A binder at this site had to cover exposed hydrophobic side chains on a helix while also accommodating basic residues and the polar backbone of a neighbouring strand. The target was a DUF4325 domain-containing protein from Methylacidimicrobium, possibly a single domain of it, and the binder was a nanobody. All structures and binding effects described here, however plausible, were computed rather than measured.

Target sequence: MTHEFFMKELFGCFLADGDQANAFRFNEVEAKTSLGSLIVFDFEGVTNMTESFSNALFGNLAEDHPFDLIDRVRFKNCSPLIRGFLVSAVSHGIERGKRLARSE

Starting nanobody: QVQLVESGGGLVQAGGSLRLSCAVSGRTSSLINMGWFRQAPGKEREFVAGIYLDVRKTYVADSAKGRFTISRDNAKNSVYLQMDSLKPEDTALYYCAARGGDGTLFAISPSDYDYWGQGTQVTVSS

Modelled complex:
Amino acid sequence: MTHEFFMKELFGCFLADGDQANAFRFNEVEAKTSLGSLIVFDFEGVTNMTESFSNALFGNLAEDHPFDLIDRVRFKNCSPLIRGFLVSAVSHGIERGKRLARSE
Amino acid sequence: QVQLVESGGGLVQAGGSLRLSCAVSGRTSSLINMGWFRQAPGKEREFVAGIYLDVRKTYVADSAKGRFTISRDNAKNSVYLQMDSLKPEDTALYYCAARGGDGTLFAISPSDYDYWGQGTQVTVSS
């Protein structure tokens, strides 16, 4: 099953609130990927995002569930600015998860 | 509408280096990612390294980390794979691939890529 999240409709054109992002990640995104759902994040109309938001949602998803992100998460309609935030947050999240696994 | 031509393959001794090149032509402005894959005889095509063209972020497979580097030259419209500390197990046919449009953030599956080159052979002797 595929769930599309229209990020502008959910959070407005400036994705800034890391606490909202964290709650959404836990309550909506991870809840659906744990059931095997495909997730699509649509950024149409989104003009900017903070590191707080991008790390809370996408960084932490990548840290805790890197294979779900690779297999089940897709991104649409990203501006270069939005893509830069996503790539940075996900890259750092994957690295944090790898470092944690190696030290355990 | 996009064509990819690999070059730079050859025979090299273990511990040596090679630089692969991928010349990109056609409607390249729509491309989001490029990557390198390899296929050894009897094995499936596997991801080696990838790059986001607009933000210049790179990512590499664990087997290549610390040894291989992907880079881009905007002036020559080319993508490179610098391969250092080569091992016999790196022997394979190396493919350049490109993706246009949205999708996975780090495209590491062959199915994530729309355009493929013909491949260039790398043979690492012991």
């Amino acid at each position: 099953m595929t769930h599309e999240f229209f990020m502008k409709e959910l959070f407005g054109c400036f994705l800034a609130d890391g606490d909202q992002a964290n709650a959404f990640r836990f309550n909506e995104v991870e809840a659906k990927t744990s059931l095997g759902s495909l997730i699509v994040f649509d950024f149409e109309g989104v003009t900017n995002m903070t590191e707080s938001f991008s790390n809370a949602l996408f960084g932490n998803l990548a840290e805790d569930h890197p294979f779900d992100l690779i297999d089940r998460v897709r991104f649409k309609n990203c501006s270069p600015l939005i893509r830069g935030f996503l790539v940075s947050a996900v890259s750092h999240g994957i690295e944090r998860g790898k470092r944690l696994a190696r030290s355990e | 509408q996009v064509q990819l031509v690999e070059s730079g393959g050859g025979l090299v001794q273990a511990g040596g280096s090679l630089r692969l090149s991928c010349a990109v032509s056609g409607r390249t402005s729509s491309l989001i990612n490029m990557g390198w894959f390899r296929q050894a005889p009897g094995k499936e095509r596997e991801f080696v390294a990838g790059i986001y063209l607009d933000v210049r972020k790179t990512y590499v497979a664990d087997s290549a980390k610390g040894r291989f580097t992907i880079s881009r030259d905007n002036a020559k419209n080319s993508v490179y794979l610098q391969m250092d500390s080569l091992k016999p197990e790196d022997t394979a046919l190396y493919y350049c691939a490109a993706r246009g449009g949205d999708g996975t953030l780090f495209a590491i599956s062959p199915s994530d890529y729309d355009y493929w080159g013909q491949g260039t052979q790398v043979t690492v002797s012991s």

Residues were numbered sequentially along each chain, without an antibody scheme. Initially, the nanobody's CDR2 loop lay against target Arg83 and Val87, while CDR3 met the strand around target Phe75 and the helix from Leu86 to Ile94. Each trial made replacements in the working design, the best nanobody so far.

## Trial 1

Tyr52→Ser/Gly103→Val was predicted to impair binding. Tyr52 had rested against target Arg83 and Val87, and Gly103 had formed a backbone hydrogen bond with target Phe75. The variant could not be placed reliably, but serine may have left a gap, or branched valine may have crowded the strand.

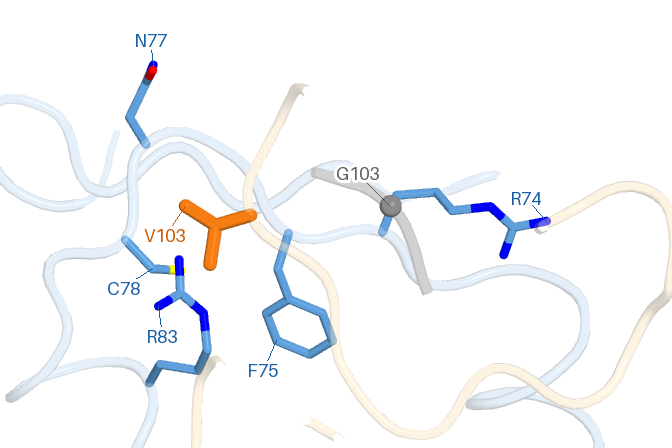
Gly103→Val overlaid on the earlier pose, with the old residue gray, the new one orange, and target residues including Arg74 and Phe75 blue. Dashes in these pictures mark polar contacts in a single prediction; the text goes by what most predictions agree on, which may be fewer bonds.

## Trial 2

The predicted effect of Asp54→Arg/Phe106→Leu was negative. Asp54 had formed a salt bridge with target Arg83, and Phe106 had covered target Val87, Val90, Ser91 and Ile94. The new arrangement was uncertain; repulsion between arginines and reduced coverage of the helix were both possible causes.

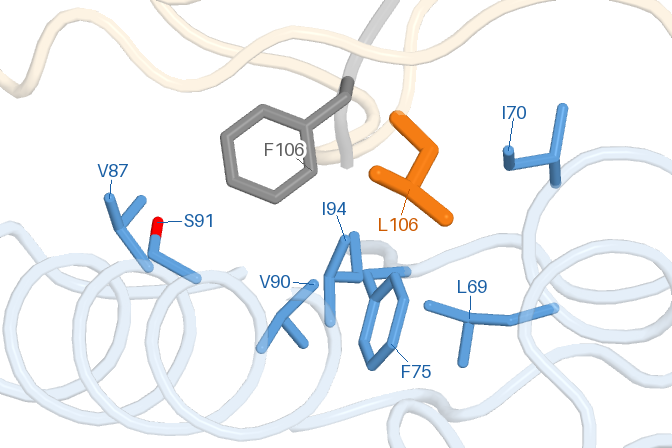
Phe106→Leu beside target Val87, Val90, Ser91 and Ile94.

## Trial 3

Predicted binding was weaker with Asp102→Ser/Leu105→Phe. Asp102 had touched target Phe75 and Lys76 and hydrogen-bonded to the Asn77 backbone. Leu105 had sat among target Phe75, Leu86, Val87 and Val90. No dependable pose emerged, although serine may have been too short or the ring too bulky.

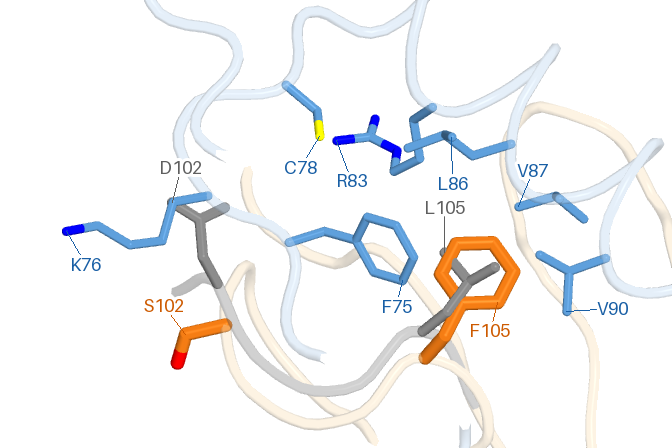
Asp102→Ser/Leu105→Phe with target Phe75, Lys76, Leu86 and Val90.

## Trial 4

Gly103→Asn/Phe106→Arg was expected to reduce affinity. It added a side chain where the binder's backbone had paired with target Phe75, and put a charge where a ring had covered the target's valines. Either might have been costly, but the new contacts were unresolved.

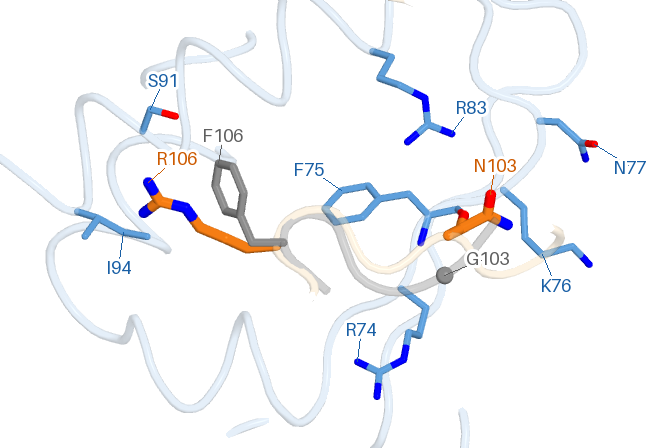
Gly103→Asn/Phe106→Arg with target Arg74, Phe75, Ser91 and Ile94.

## Trial 5

Val55→Ile/Ala107→Gly was predicted to improve binding and became the working design. Val55 had only grazed target Pro80, Gly84 and Val87, whereas isoleucine, one carbon larger, settled against Val87. Position 107 made no lasting contact before or after, and binder Phe106 lost contact with target Ile94. Closer hydrophobic packing at 55 was a plausible explanation, though glycine could also have helped CDR3 adjust.

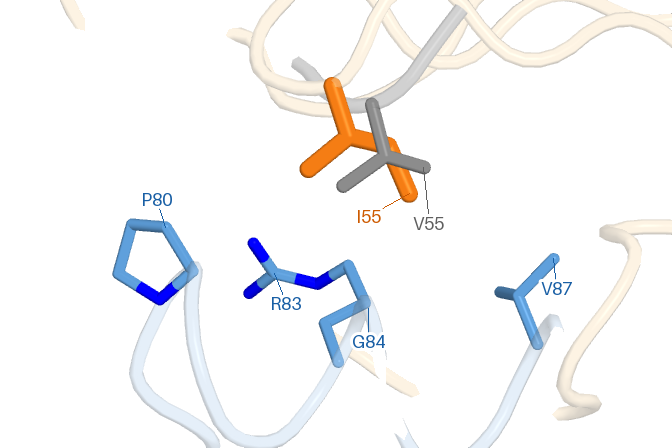
Val55→Ile beside target Pro80, Arg83, Gly84 and Val87.

## Trial 6

Ile32→Tyr/Asp54→Ser was predicted to be deleterious. Both original residues had engaged target Arg83, Ile32 by packing from CDR1 and Asp54 through its charge. The variant's position was unclear, so crowding by tyrosine and the short reach of serine remained conjectures.

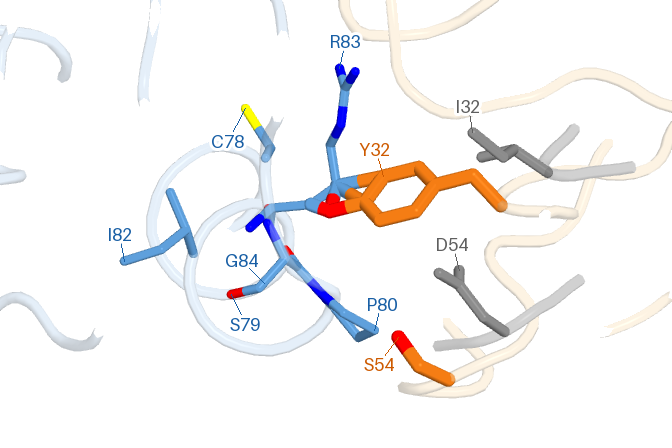
Ile32→Tyr/Asp54→Ser near target Pro80, Ile82 and Arg83.

## Trial 7

Lys57→Ile/Gly103→Gln weakened predicted binding. Lys57 in CDR2 had leaned on target Val87, and Gly103 had bonded to the target strand. Although no reliable complex was obtained, isoleucine seemed chemically suited to a valine neighbour, which cast more suspicion on glutamine obstructing the backbone pairing.

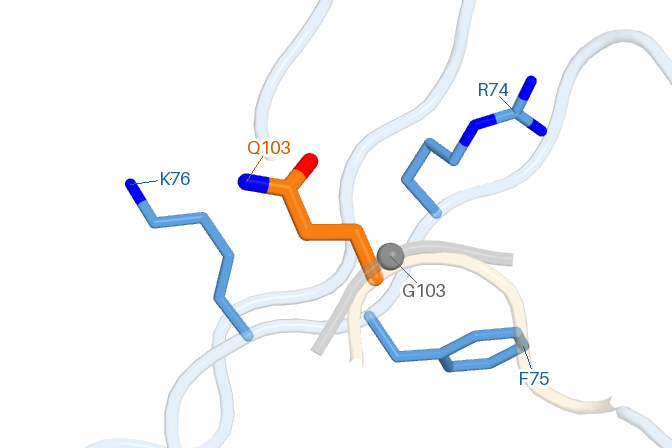
Gly103→Gln beside target Arg74, Phe75 and Lys76.

## Trial 8

The predicted effect of Tyr52→Arg/Thr104→Val was strongly negative. Tyr52 had contacted target Arg83 and Val87, and Thr104 had lain against target Arg74. The new contacts could not be assigned. Because valine resembles threonine in shape, exchanging a ring for a positive charge beside Arg83 seemed the likelier cause.

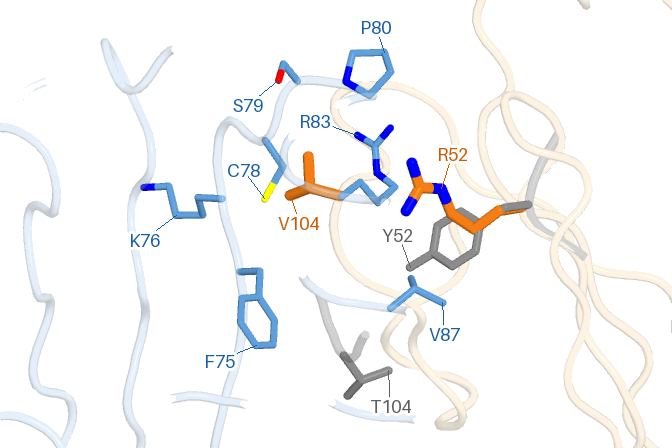
Tyr52→Arg/Thr104→Val overlaid on the earlier pose, with target Phe75, Arg83 and Val87.

## Trial 9

Ile55→Tyr/Asp112→Ser was expected to reduce affinity. Ile55 had packed against target Val87, while Asp112 in CDR3 had only brushed target Arg74. Tyrosine may have been too large for the space beside the helix, though the model was too uncertain to show this.

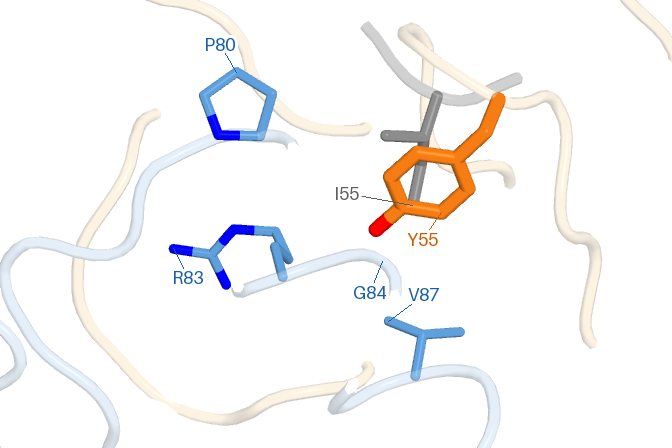
Ile55→Tyr near target Pro80, Gly84 and Val87.

## Trial 10

With Gly103→Ser/Leu105→Val, predicted binding was weaker. Both original residues had met target Phe75, Gly103 through its backbone and Leu105 within the hydrophobic patch. No trustworthy geometry resulted. Even a small side chain may have hindered strand pairing, or valine may have fallen short of the patch.

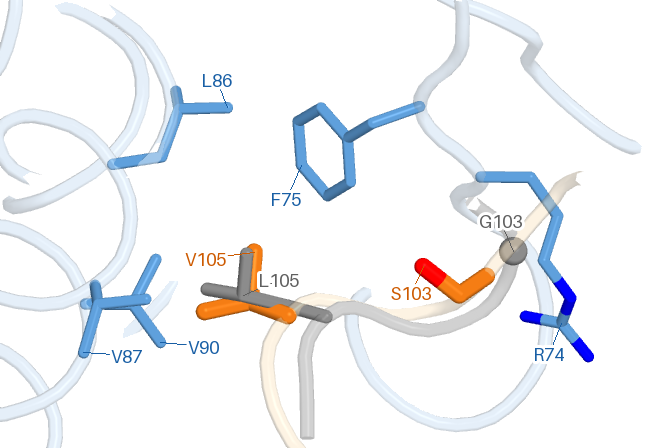
Gly103→Ser/Leu105→Val with target Phe75, Leu86, Val87 and Val90.

## Trial 11

Asp54→Met/Ile108→Leu was predicted to impair binding. Asp54 had paired with target Arg83, and Ile108 in CDR3 had touched target Ile70. The binding mode was left undefined; long, nonpolar methionine may have suited the arginine poorly, or altered branching may have disturbed the Ile70 contact.

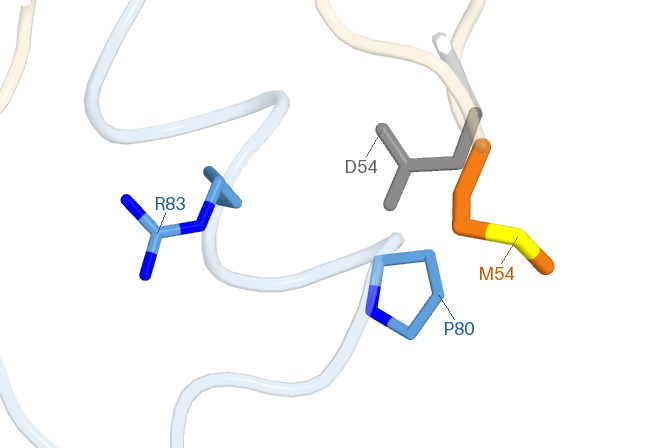
Asp54→Met beside target Pro80 and Arg83.

## Trial 12

For Gly103→Phe/Phe106→Glu, the predicted effect was negative. Gly103 had bonded to target Phe75, and Phe106 had covered target Val87, Val90 and Ser91. Bulk against the strand and a carboxylate against the valines were both plausible penalties, although neither could be checked in a reliable structure.

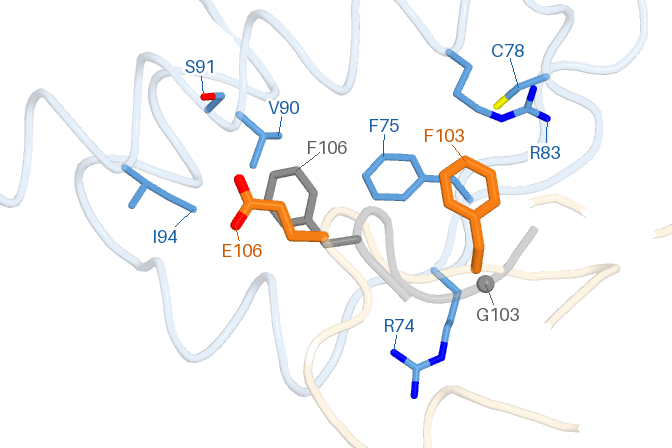
Gly103→Phe/Phe106→Glu with target Phe75, Val90, Ser91 and Ile94.

## Trial 13

Asp54→Glu/Ile55→Gly/Asp102→Pro/Ile108→Glu was predicted to be highly deleterious. The aspartates had engaged target Arg83, Phe75 and Lys76, and the isoleucines target Val87 and Ile70. The variant found no clear placement. Losing both isoleucines probably removed hydrophobic packing, and proline may have distorted CDR3, but the contributions were inseparable.

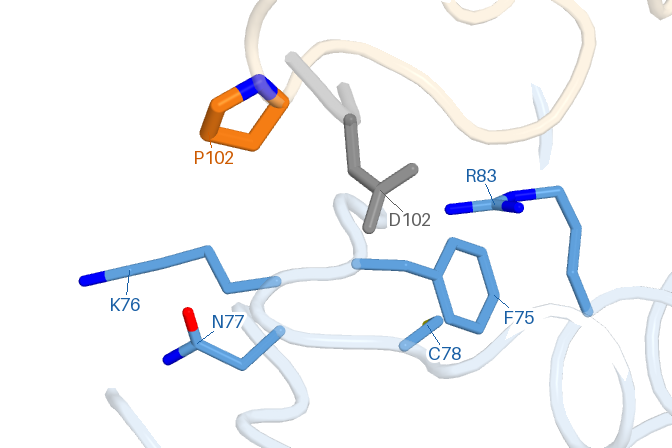
Asp102→Pro overlaid on the earlier pose, near target Phe75, Lys76 and Asn77.

## Trial 14

Tyr52→Ile/Asp54→Asn was predicted to be about neutral and was not carried forward. Ile52 kept contact with target Val87 but not Arg83, and Asn54 traded the salt bridge for packing against target Pro80. Binder Ile55 gained target Gly84, while binder Asp62, Asp102 and Phe106 lost target Lys98, Phe75 and Val90, respectively. The Arg83 salt bridge thus appeared dispensable in this setting, perhaps because new packing compensated.

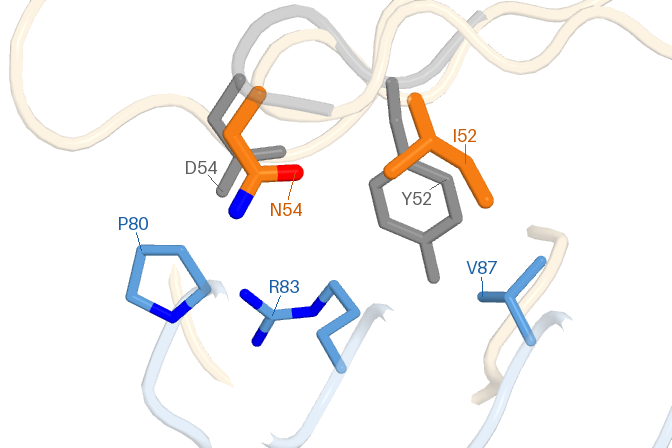
Tyr52→Ile/Asp54→Asn with target Pro80, Arg83 and Val87.

## Trial 15

Tyr52→Trp/Asp102→Glu/Thr104→Val/Asp112→Ala was expected to enhance affinity greatly, and all four replacements entered the working design. Trp52 retained target Arg83 and Val87, and Val104 retained target Arg74. Glu102 kept target Lys76, lost Phe75 and hydrogen-bonded to the Asn77 backbone, while Ala112 made no persistent contact. Elsewhere, binder Asp54 and Ile55 gained target Pro80 and Gly84, and binder Lys57 and Phe106 lost target Val87 and Ser91, respectively.

The broader indole may have covered the helix more fully, and valine may have better suited the aliphatic stem of Arg74. This trial alone could not apportion the gain.

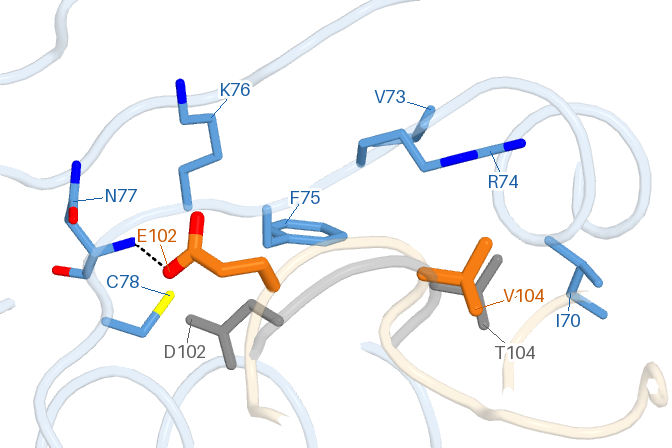
Asp102→Glu/Thr104→Val with target Arg74, Phe75, Lys76 and Asn77.

## Trial 16

Predicted binding was stronger with Glu102→Asp/Ala112→Asp, and both reversions were kept. Asp102 made the same contacts with target Lys76 and Asn77 as glutamate had, and Asp112 had no stable partner, so the contacts did not explain the improvement. The new working design differed from that of trial 5 only by Tyr52→Trp/Thr104→Val, which showed that this pair sufficed for the large predicted gain.

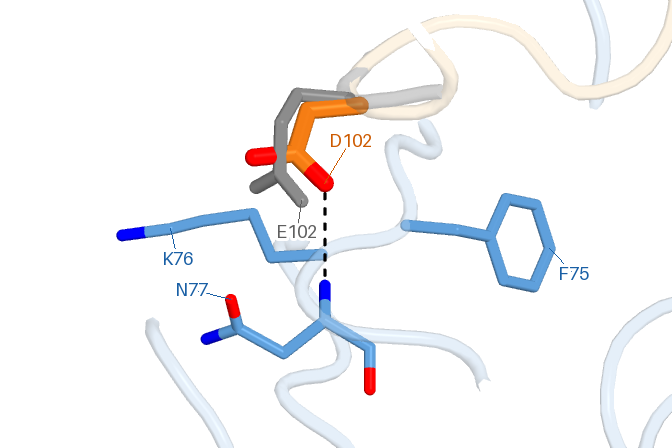
Glu102→Asp beside target Phe75, Lys76 and Asn77.

## Trial 17

Asp54→Glu/Gly101→Gln was predicted to impair binding severely. Asp54 had touched target Pro80 and formed the Arg83 salt bridge, while Gly101 in CDR3 had only skimmed target Phe75 and Arg83. No credible pose was found. Since charge was conserved, added bulk at either position or lost glycine flexibility may have been responsible.

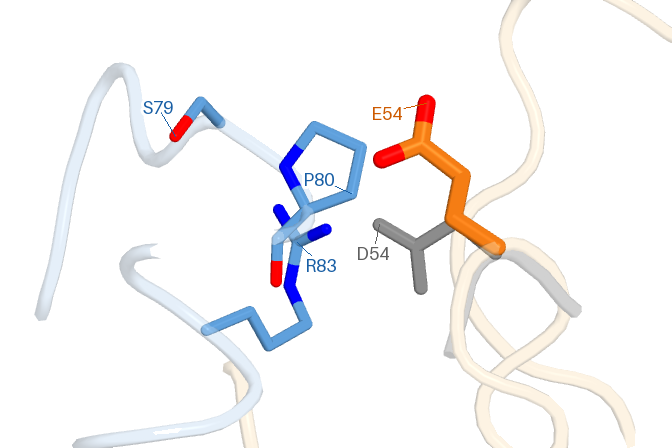
Asp54→Glu overlaid on the earlier pose, near target Ser79, Pro80 and Arg83.

## Trial 18

Asp102→Tyr/Leu105→Glu gave much weaker predicted binding. Asp102 had engaged target Lys76 and the Asn77 backbone, and Leu105 had occupied the target's hydrophobic patch. The new interface was indeterminate, but burying a carboxylate there would probably have been costly, and tyrosine may have forfeited the hydrogen bond.

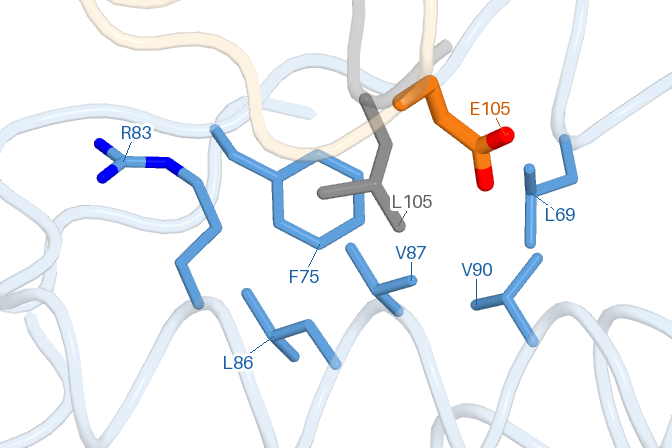
Leu105→Glu overlaid on the earlier pose, with target Phe75, Leu86, Val87 and Val90.

## The final design and the target's preferences

The best design came from trial 16 and carried Tyr52→Trp/Val55→Ile/Thr104→Val/Ala107→Gly. Its predicted binding was far stronger than that of the starting nanobody, and its interface was modelled with confidence.

Final nanobody: QVQLVESGGGLVQAGGSLRLSCAVSGRTSSLINMGWFRQAPGKEREFVAGIWLDIRKTYVADSAKGRFTISRDNAKNSVYLQMDSLKPEDTALYYCAARGGDGVLFGISPSDYDYWGQGTQVTVSS

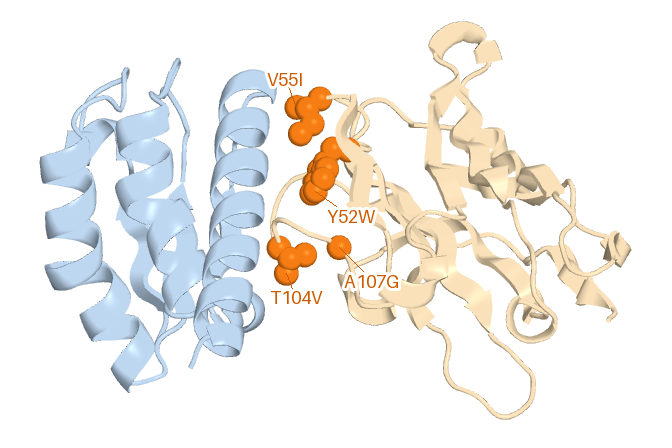
The final complex, with the target pale blue, the binder pale orange and the side chains that differ from the start as orange spheres.

Along the target helix, the predictions favored hydrophobic coverage: binder Trp52 over Arg83 and Val87, and Ile55 against Pro80, Arg83, Gly84 and Val87. Binder Ile32 and a short polar residue at 54 completed this region. Aspartate there paired with target Arg83, although asparagine was tolerated alongside Ile52.

In CDR3, they favored aspartate at 102 for the target's Asn77 backbone, glycine at 103 for backbone pairing with Phe75, and valine at 104, in combination with Trp52, against Arg74. Leucine at 105 filled the patch between the target's strand and helix, and phenylalanine at 106 covered target Val87 and Val90.

Because replacements always came in groups, each single-position preference remained an inference. Within that limit, the predictions argued against any side chain at binder position 103, positive charge at 52 or 54, long side chains at 54, resizing Leu105, and charged residues at 105 or 106.